Mutations in a minibinder against an HTH merR-type domain-containing protein

The binder covers a largely hydrophobic surface of its target, an HTH merR-type domain-containing protein. This surface is formed by the target's N-terminal helix and a helix near its C-terminus, with charged residues along its edges. All structures and binding changes described here come from a computational model, and none is measured.

Target sequence: MSLSEIKQLVSVAFQAGRMDAQFEMGLRSDRIRRKDAECYLASKGFEKQMIDKWVKNRLMKEYVGDSKNSPRYYSLKEINELVVSCQIKKMII

Starting binder, 89 residues: SEFEKLSEKQQEFVIAALSGDAELIEKLPIIARNIIKVIKIIEKAAKDFSKEEREELIKFAEEELKNAEDYSESSKLGMKILIEMLKNL

The two are predicted to dock like this:
Amino acid sequence: MSLSEIKQLVSVAFQAGRMDAQFEMGLRSDRIRRKDAECYLASKGFEKQMIDKWVKNRLMKEYVGDSKNSPRYYSLKEINELVVSCQIKKMII
Amino acid sequence: SEFEKLSEKQQEFVIAALSGDAELIEKLPIIARNIIKVIKIIEKAAKDFSKEEREELIKFAEEELKNAEDYSESSKLGMKILIEMLKNL
């Protein structure tokens, strides 16, 4: 790997910790609706059906409330962890 | 020592990172696991760098750490481990 590629890898891997720290401090809401999750994934270059694949493969959880037609929620933290892991994998493979 | 001043979670991270023990690493949050993976990849790649290239990478990492006050403790600790590893190559 070149020096330039290594600098990019450092930036992606370590700056992801800023978002994680924001969740720990309560500065960012974790639970988001399906449309917001799809929008976030699209902004990162992922197809919206990736959510279904990740849930099916038990890589992330789908949260459902207790009432009749409760909306489905997803964890932005879990999504971000998967996104960052995929970005890192693309850079080293 | 600096290690003994760390919290238990921070100590677990350092031990996992330095040992490379898969069982210890698997207990960590995924962001911390990614950081350790990246440190090991950089260690292997940087062995082939010139002294000047390693020094440039050290300066880059030190600048990133300087601007990382709002980062998680794992990220900051991982950057410090990376810098020390690069200095000792």

Binder helix 3 lies against both target helices, while helices 4 and 5 and the loop between them follow the N-terminal one. Each mutant is compared with the parent, the best design so far, and its mutations are kept only if it becomes the new parent. Mutated residues always belong to the binder.

F49->W enlarges a loop residue that rests against target L3 and I6. The mutation is predicted to be neutral, and the parent is retained. Tryptophan meets the same residues, so its larger ring appears to be tolerated without adding much.

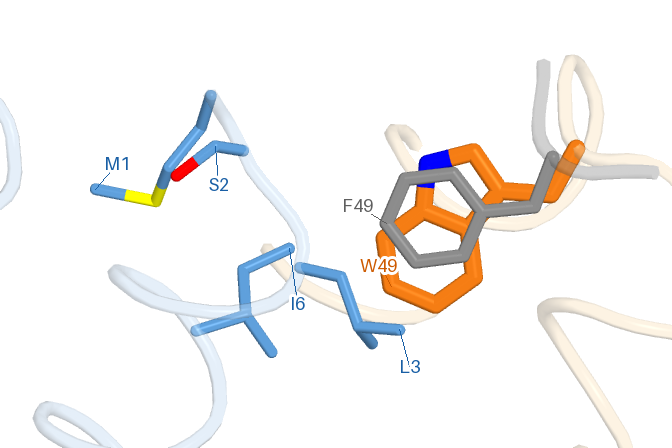
F49->W, with the old side chain in gray, the new one in orange and target M1, S2, L3 and I6 in blue. Throughout, dashed lines are the polar contacts of just the one model drawn; some don't hold up in repeat predictions, and the text doesn't count them.

G78->L adds a side chain in helix 5, where glycine only grazes target F14. Predicted affinity falls. The mutant cannot be placed reliably on the target, so there are no contacts to explain the loss.

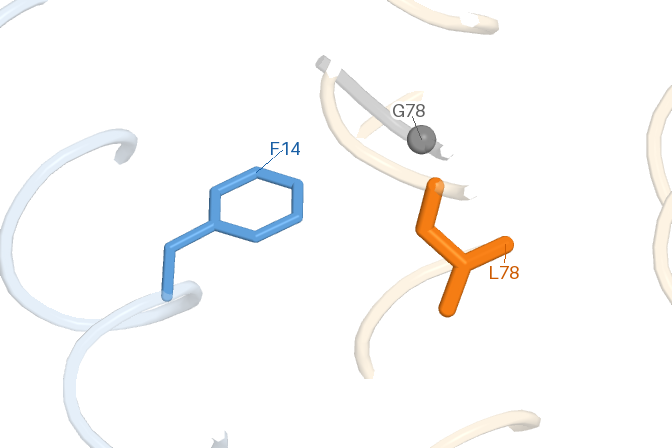
G78->L beside target F14.

I31->N/V38->F/I41->V alters helix 3, where I31 contacts target D20 and E81, V38 sits among target L9, A13 and I88, and I41 meets target I92. The result is a predicted loss, with no dependable bound structure. A polar residue at 31 or a bulky one at 38 could be responsible, but the effects cannot be separated.

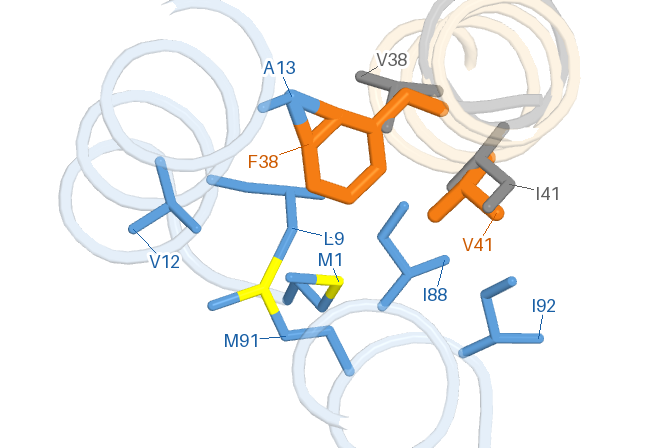
V38->F/I41->V with target M1, L9, V12, A13, I88, M91 and I92.

F60->Q replaces a helix 4 ring that lies against target K7 and V10. Computed binding goes down, and the position of the binder becomes uncertain. A polar amide is probably a poor substitute for a ring covering valine and the aliphatic part of lysine.

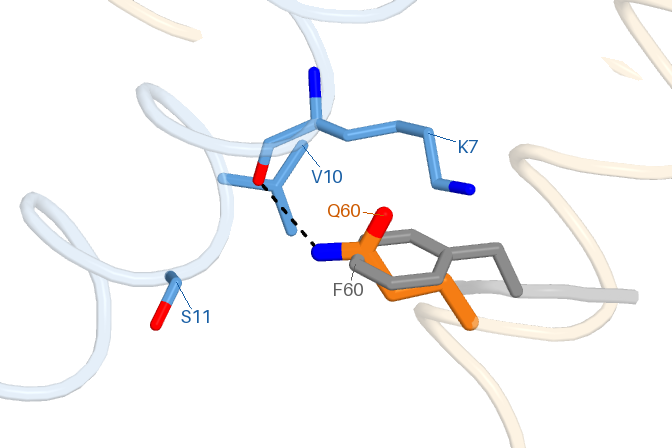
F60->Q with target K7, V10 and S11.

V38->L lengthens the side chain lodged among target L9, A13 and I88. It is predicted to be deleterious. No reliable complex emerges, although one plausible reading is that leucine fits poorly where the two target helices meet.

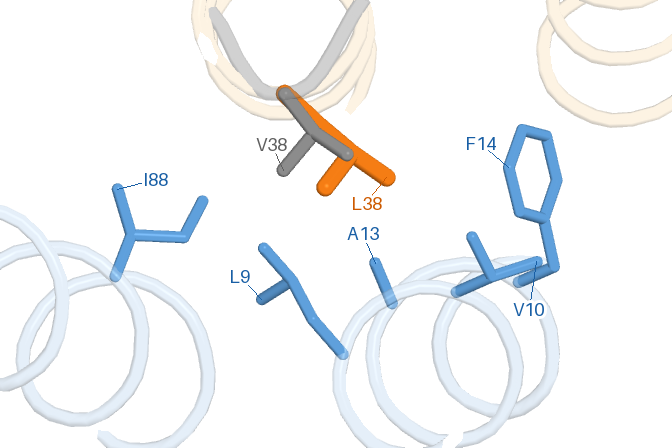
V38->L with target L9, V10, A13, F14 and I88.

I31->F/E64->M/G78->K spans three helices. In the parent, I31 touches target D20 and E81, E64 hydrogen-bonds to target Q15, and G78 just reaches target F14. Predicted affinity rises, and this mutant becomes the parent. F31 now lies against target E81 and V84, M64 against target S11, and K78 against target F14. Added nonpolar contact may outweigh the lost hydrogen bond, but no single mutation can be credited. Position 78 evidently accepts a long side chain in this combination, despite the earlier result with leucine.

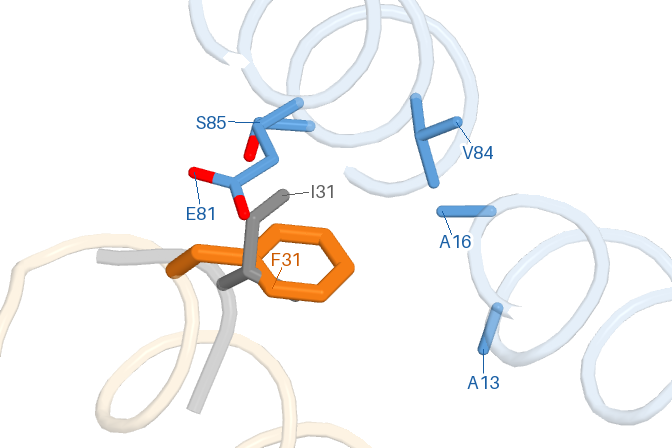
I31->F, with the old binder superimposed on the new pose, near target A13, A16, E81, V84 and S85.

I41->T puts a smaller, more polar residue where isoleucine contacts target I92. Computed binding goes up, and T41 is carried forward. Threonine keeps that contact and also reaches target L9, while binder I30 gains target E81 and L82, and binder F31 trades target V84 for F14. The shorter branched side chain may let helix 3 settle more favorably.

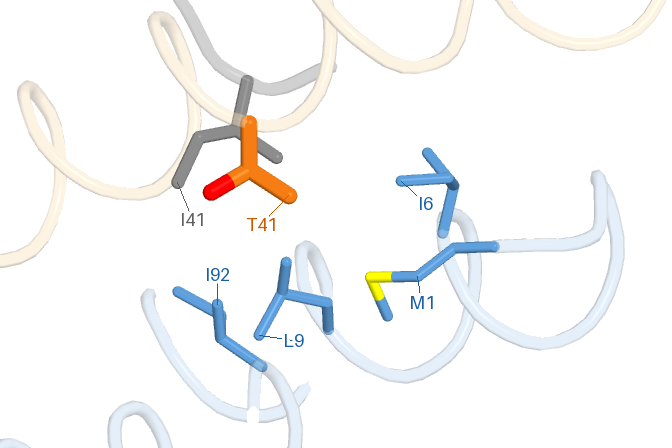
I41->T with target M1, I6, L9 and I92.

F31->H changes the ring that now touches target F14, A16 and E81. Predicted affinity decreases. Histidine retains only the contact with E81, which suggests that a larger, less polar ring is better at bridging the two target helices.

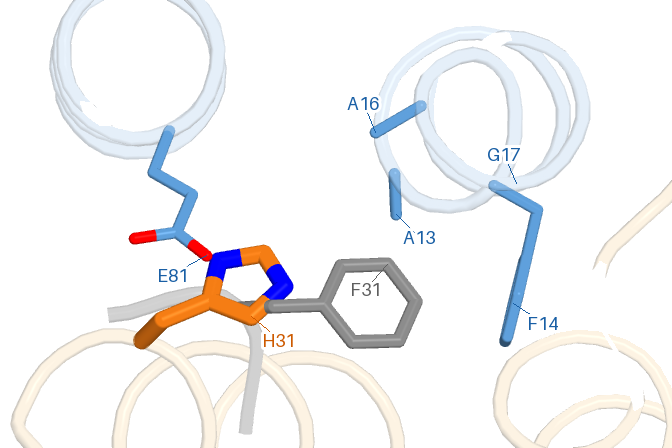
F31->H with target A13, F14, A16, G17 and E81.

D70->Y replaces a loop aspartate that forms a salt bridge with target R18. A predicted loss follows. Tyrosine merely brushes target G17, R18 and A21, and so probably gives up the charge pairing without enough packing in return.

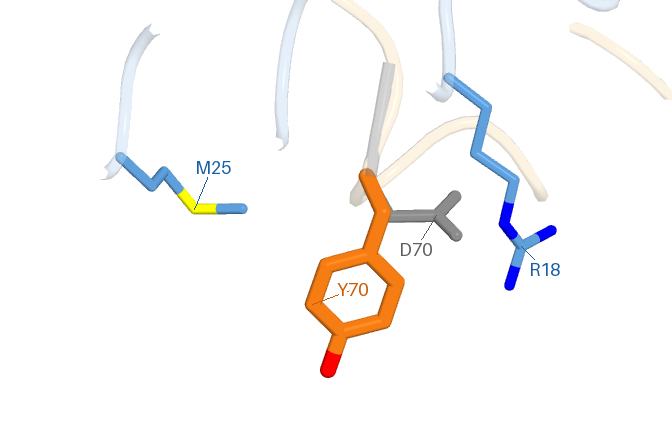
D70->Y with target R18 and M25.

Y71->W enlarges the neighboring loop residue, which nestles against target F14, G17 and R18. Computed binding goes down. Tryptophan keeps these partners, but binder F31, V38 and T41 lose their contacts with target F14, V10 and L9, respectively. The bigger ring may be accommodated at the cost of shifting helix 3.

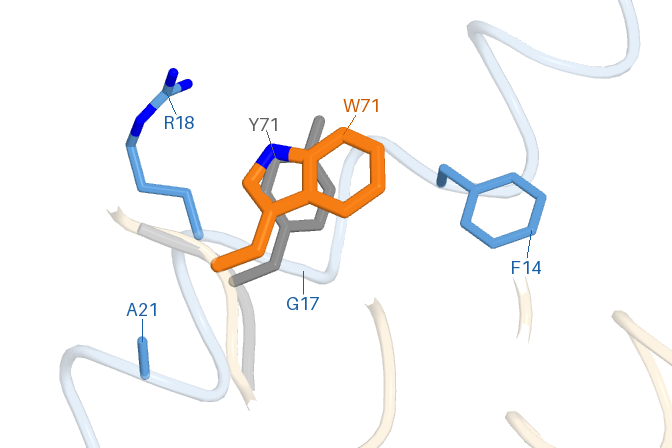
Y71->W with target F14, G17, R18 and A21.

T41->S removes a methyl group from the residue between target L9 and I92. The mutation is predicted to be deleterious. Serine makes only glancing contact with target M1, I6, L9 and I92, and binder K37 no longer reaches target I92. The advantage of threonine therefore seems to involve its methyl group as well as its small size.

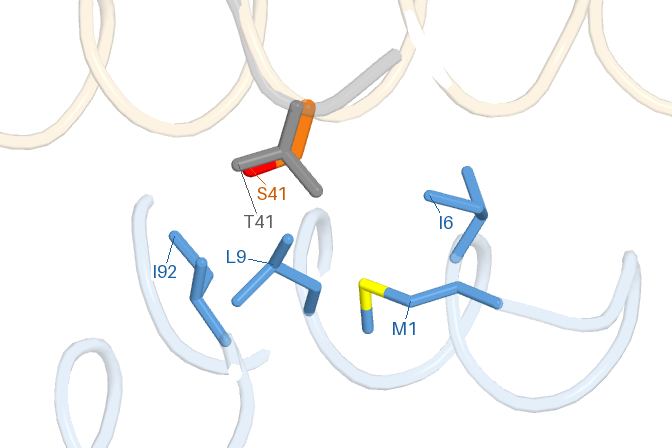
T41->S with target M1, I6, L9 and I92.

V38->L is now made in the current parent, where valine contacts target L9, V10 and I88. Predicted affinity falls sharply. Leucine keeps L9 and I88 but loses V10, while binder I30 parts from target E81 and L82, and binder F31 from target F14. The longer side chain probably displaces helix 3, consistent with the predicted losses in both earlier mutants that enlarge this position.

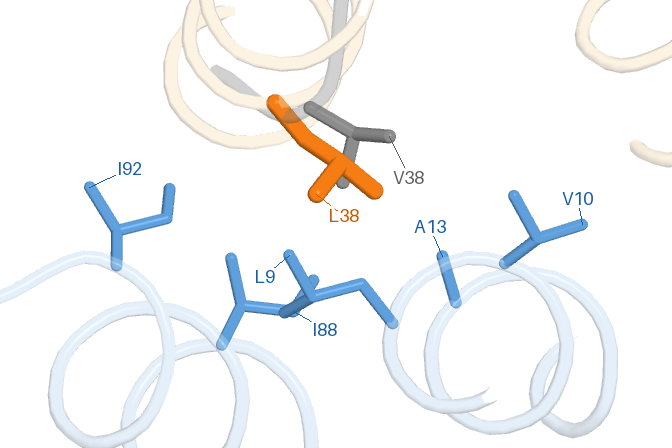
V38->L with target L9, V10, A13, I88 and I92.

I30->L moves the branch point of a helix 3 side chain that rests on target E81 and L82. The predicted gain is large, and the mutant becomes the parent. Leucine keeps both contacts and adds target S85, although binder N34 loses its hydrogen bond to that serine. A better fit to the C-terminal helix is the likely cause, but these modest contact changes do not fully explain the size of the effect.

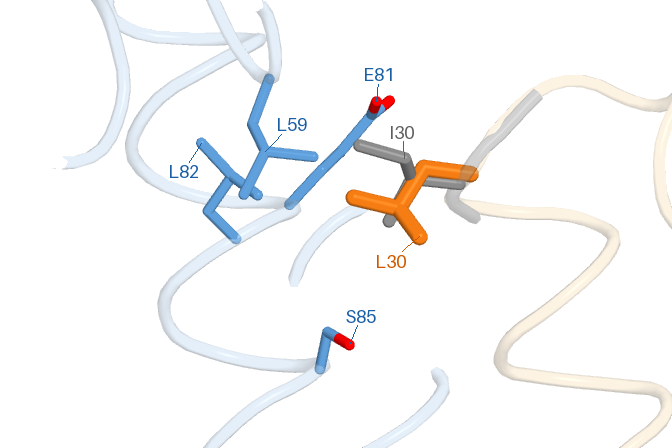
I30->L with target L59, E81, L82 and S85.

T41->L introduces a larger, nonpolar side chain where threonine touches target L9 and I92. Computed binding goes down steeply. Leucine contacts only I92, binder V38 loses target V10, and binder N34 loses its hydrogen bond to the backbone of target E81. Taken with isoleucine and serine, this suggests a narrow size preference at position 41, centered near threonine.

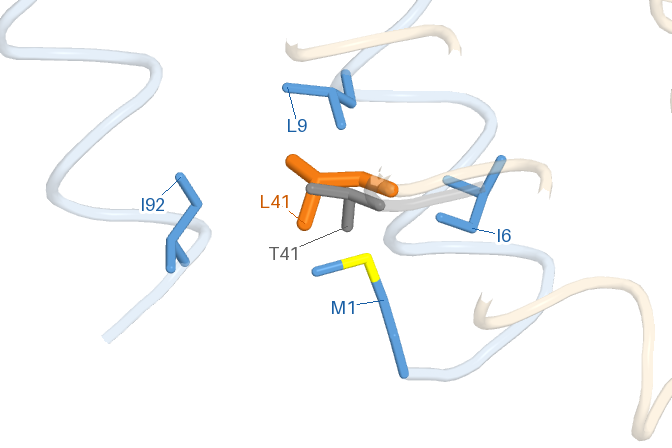
T41->L with target M1, I6, L9 and I92.

I42->T makes the adjacent residue, which lies against target I6, smaller and more polar. Predicted affinity decreases markedly. Threonine still touches I6, but binder F60 and M64 lose target V10, and binder F31 loses target F14. A hydroxyl may be poorly suited to this hydrophobic spot, even though the same substitution is favored one residue earlier.

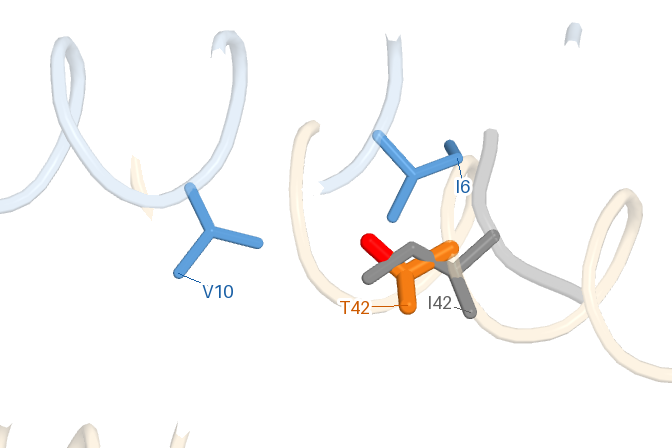
I42->T with target I6 and V10.

L18->K places a charge in helix 1, at a position with no persistent target contact. The outcome is a predicted loss. Lysine also stays clear of the target, yet binder L30 loses its contacts with target E81, L82 and S85. The effect is presumably indirect, perhaps through the internal packing that positions helix 3.

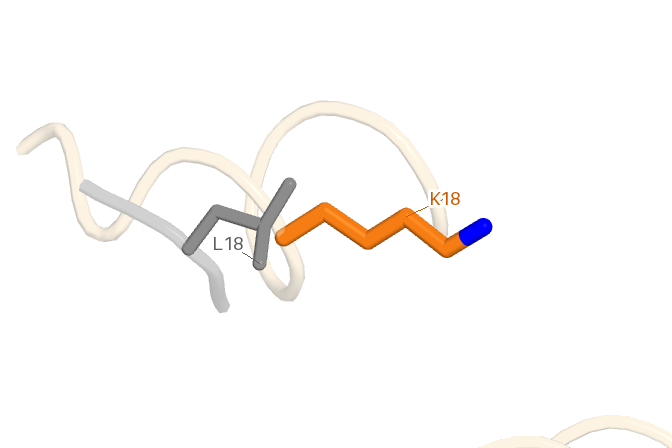
L18->K, with no target residue near enough to be drawn.

The best design overall is I30->L/I31->F/I41->T/E64->M/G78->K, with a large predicted gain in affinity over the starting binder and a confidently modelled interface.

Final binder: SEFEKLSEKQQEFVIAALSGDAELIEKLPLFARNIIKVIKTIEKAAKDFSKEEREELIKFAEEMLKNAEDYSESSKLKMKILIEMLKNL

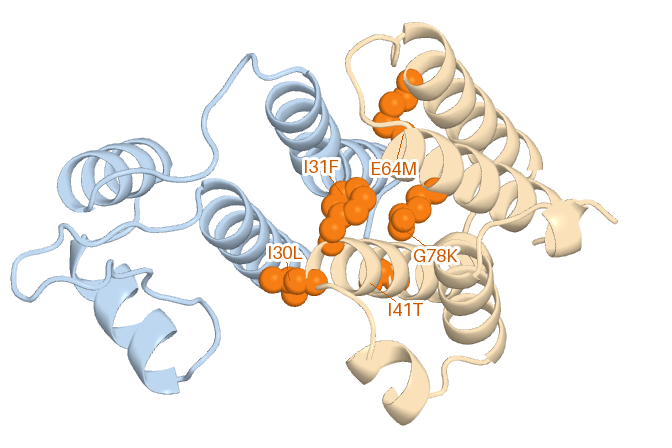
The final complex, with the target in pale blue, the binder in pale orange and the side chains that differ from the start as orange spheres.

For this target, the predictions favor a binder whose helix 3 fits closely across both target helices. They prefer leucine at binder position 30 against target E81, L82 and S85, and phenylalanine at 31 bridging target F14, A16 and E81. Farther along, they favor compact, beta-branched residues: valine at 38 among target L9, V10 and I88, threonine at 41 between target L9 and I92, and nonpolar isoleucine at 42 on target I6.

Along the target's N-terminal helix, the predictions favor phenylalanine at binder position 60 over target K7 and V10, an acidic residue at 70 paired with target R18, and tyrosine at 71 beside target F14. Binder M64 and K78 also contact target F14, although their separate contributions are unknown, and position 49 accepts either phenylalanine or tryptophan. The changes predicted to be worth avoiding are extra bulk at 38 or 71, a side chain larger or smaller than threonine at 41, polar replacements at 31, 42 or 60, removal of the salt bridge at 70, and lysine at 18, outside the interface.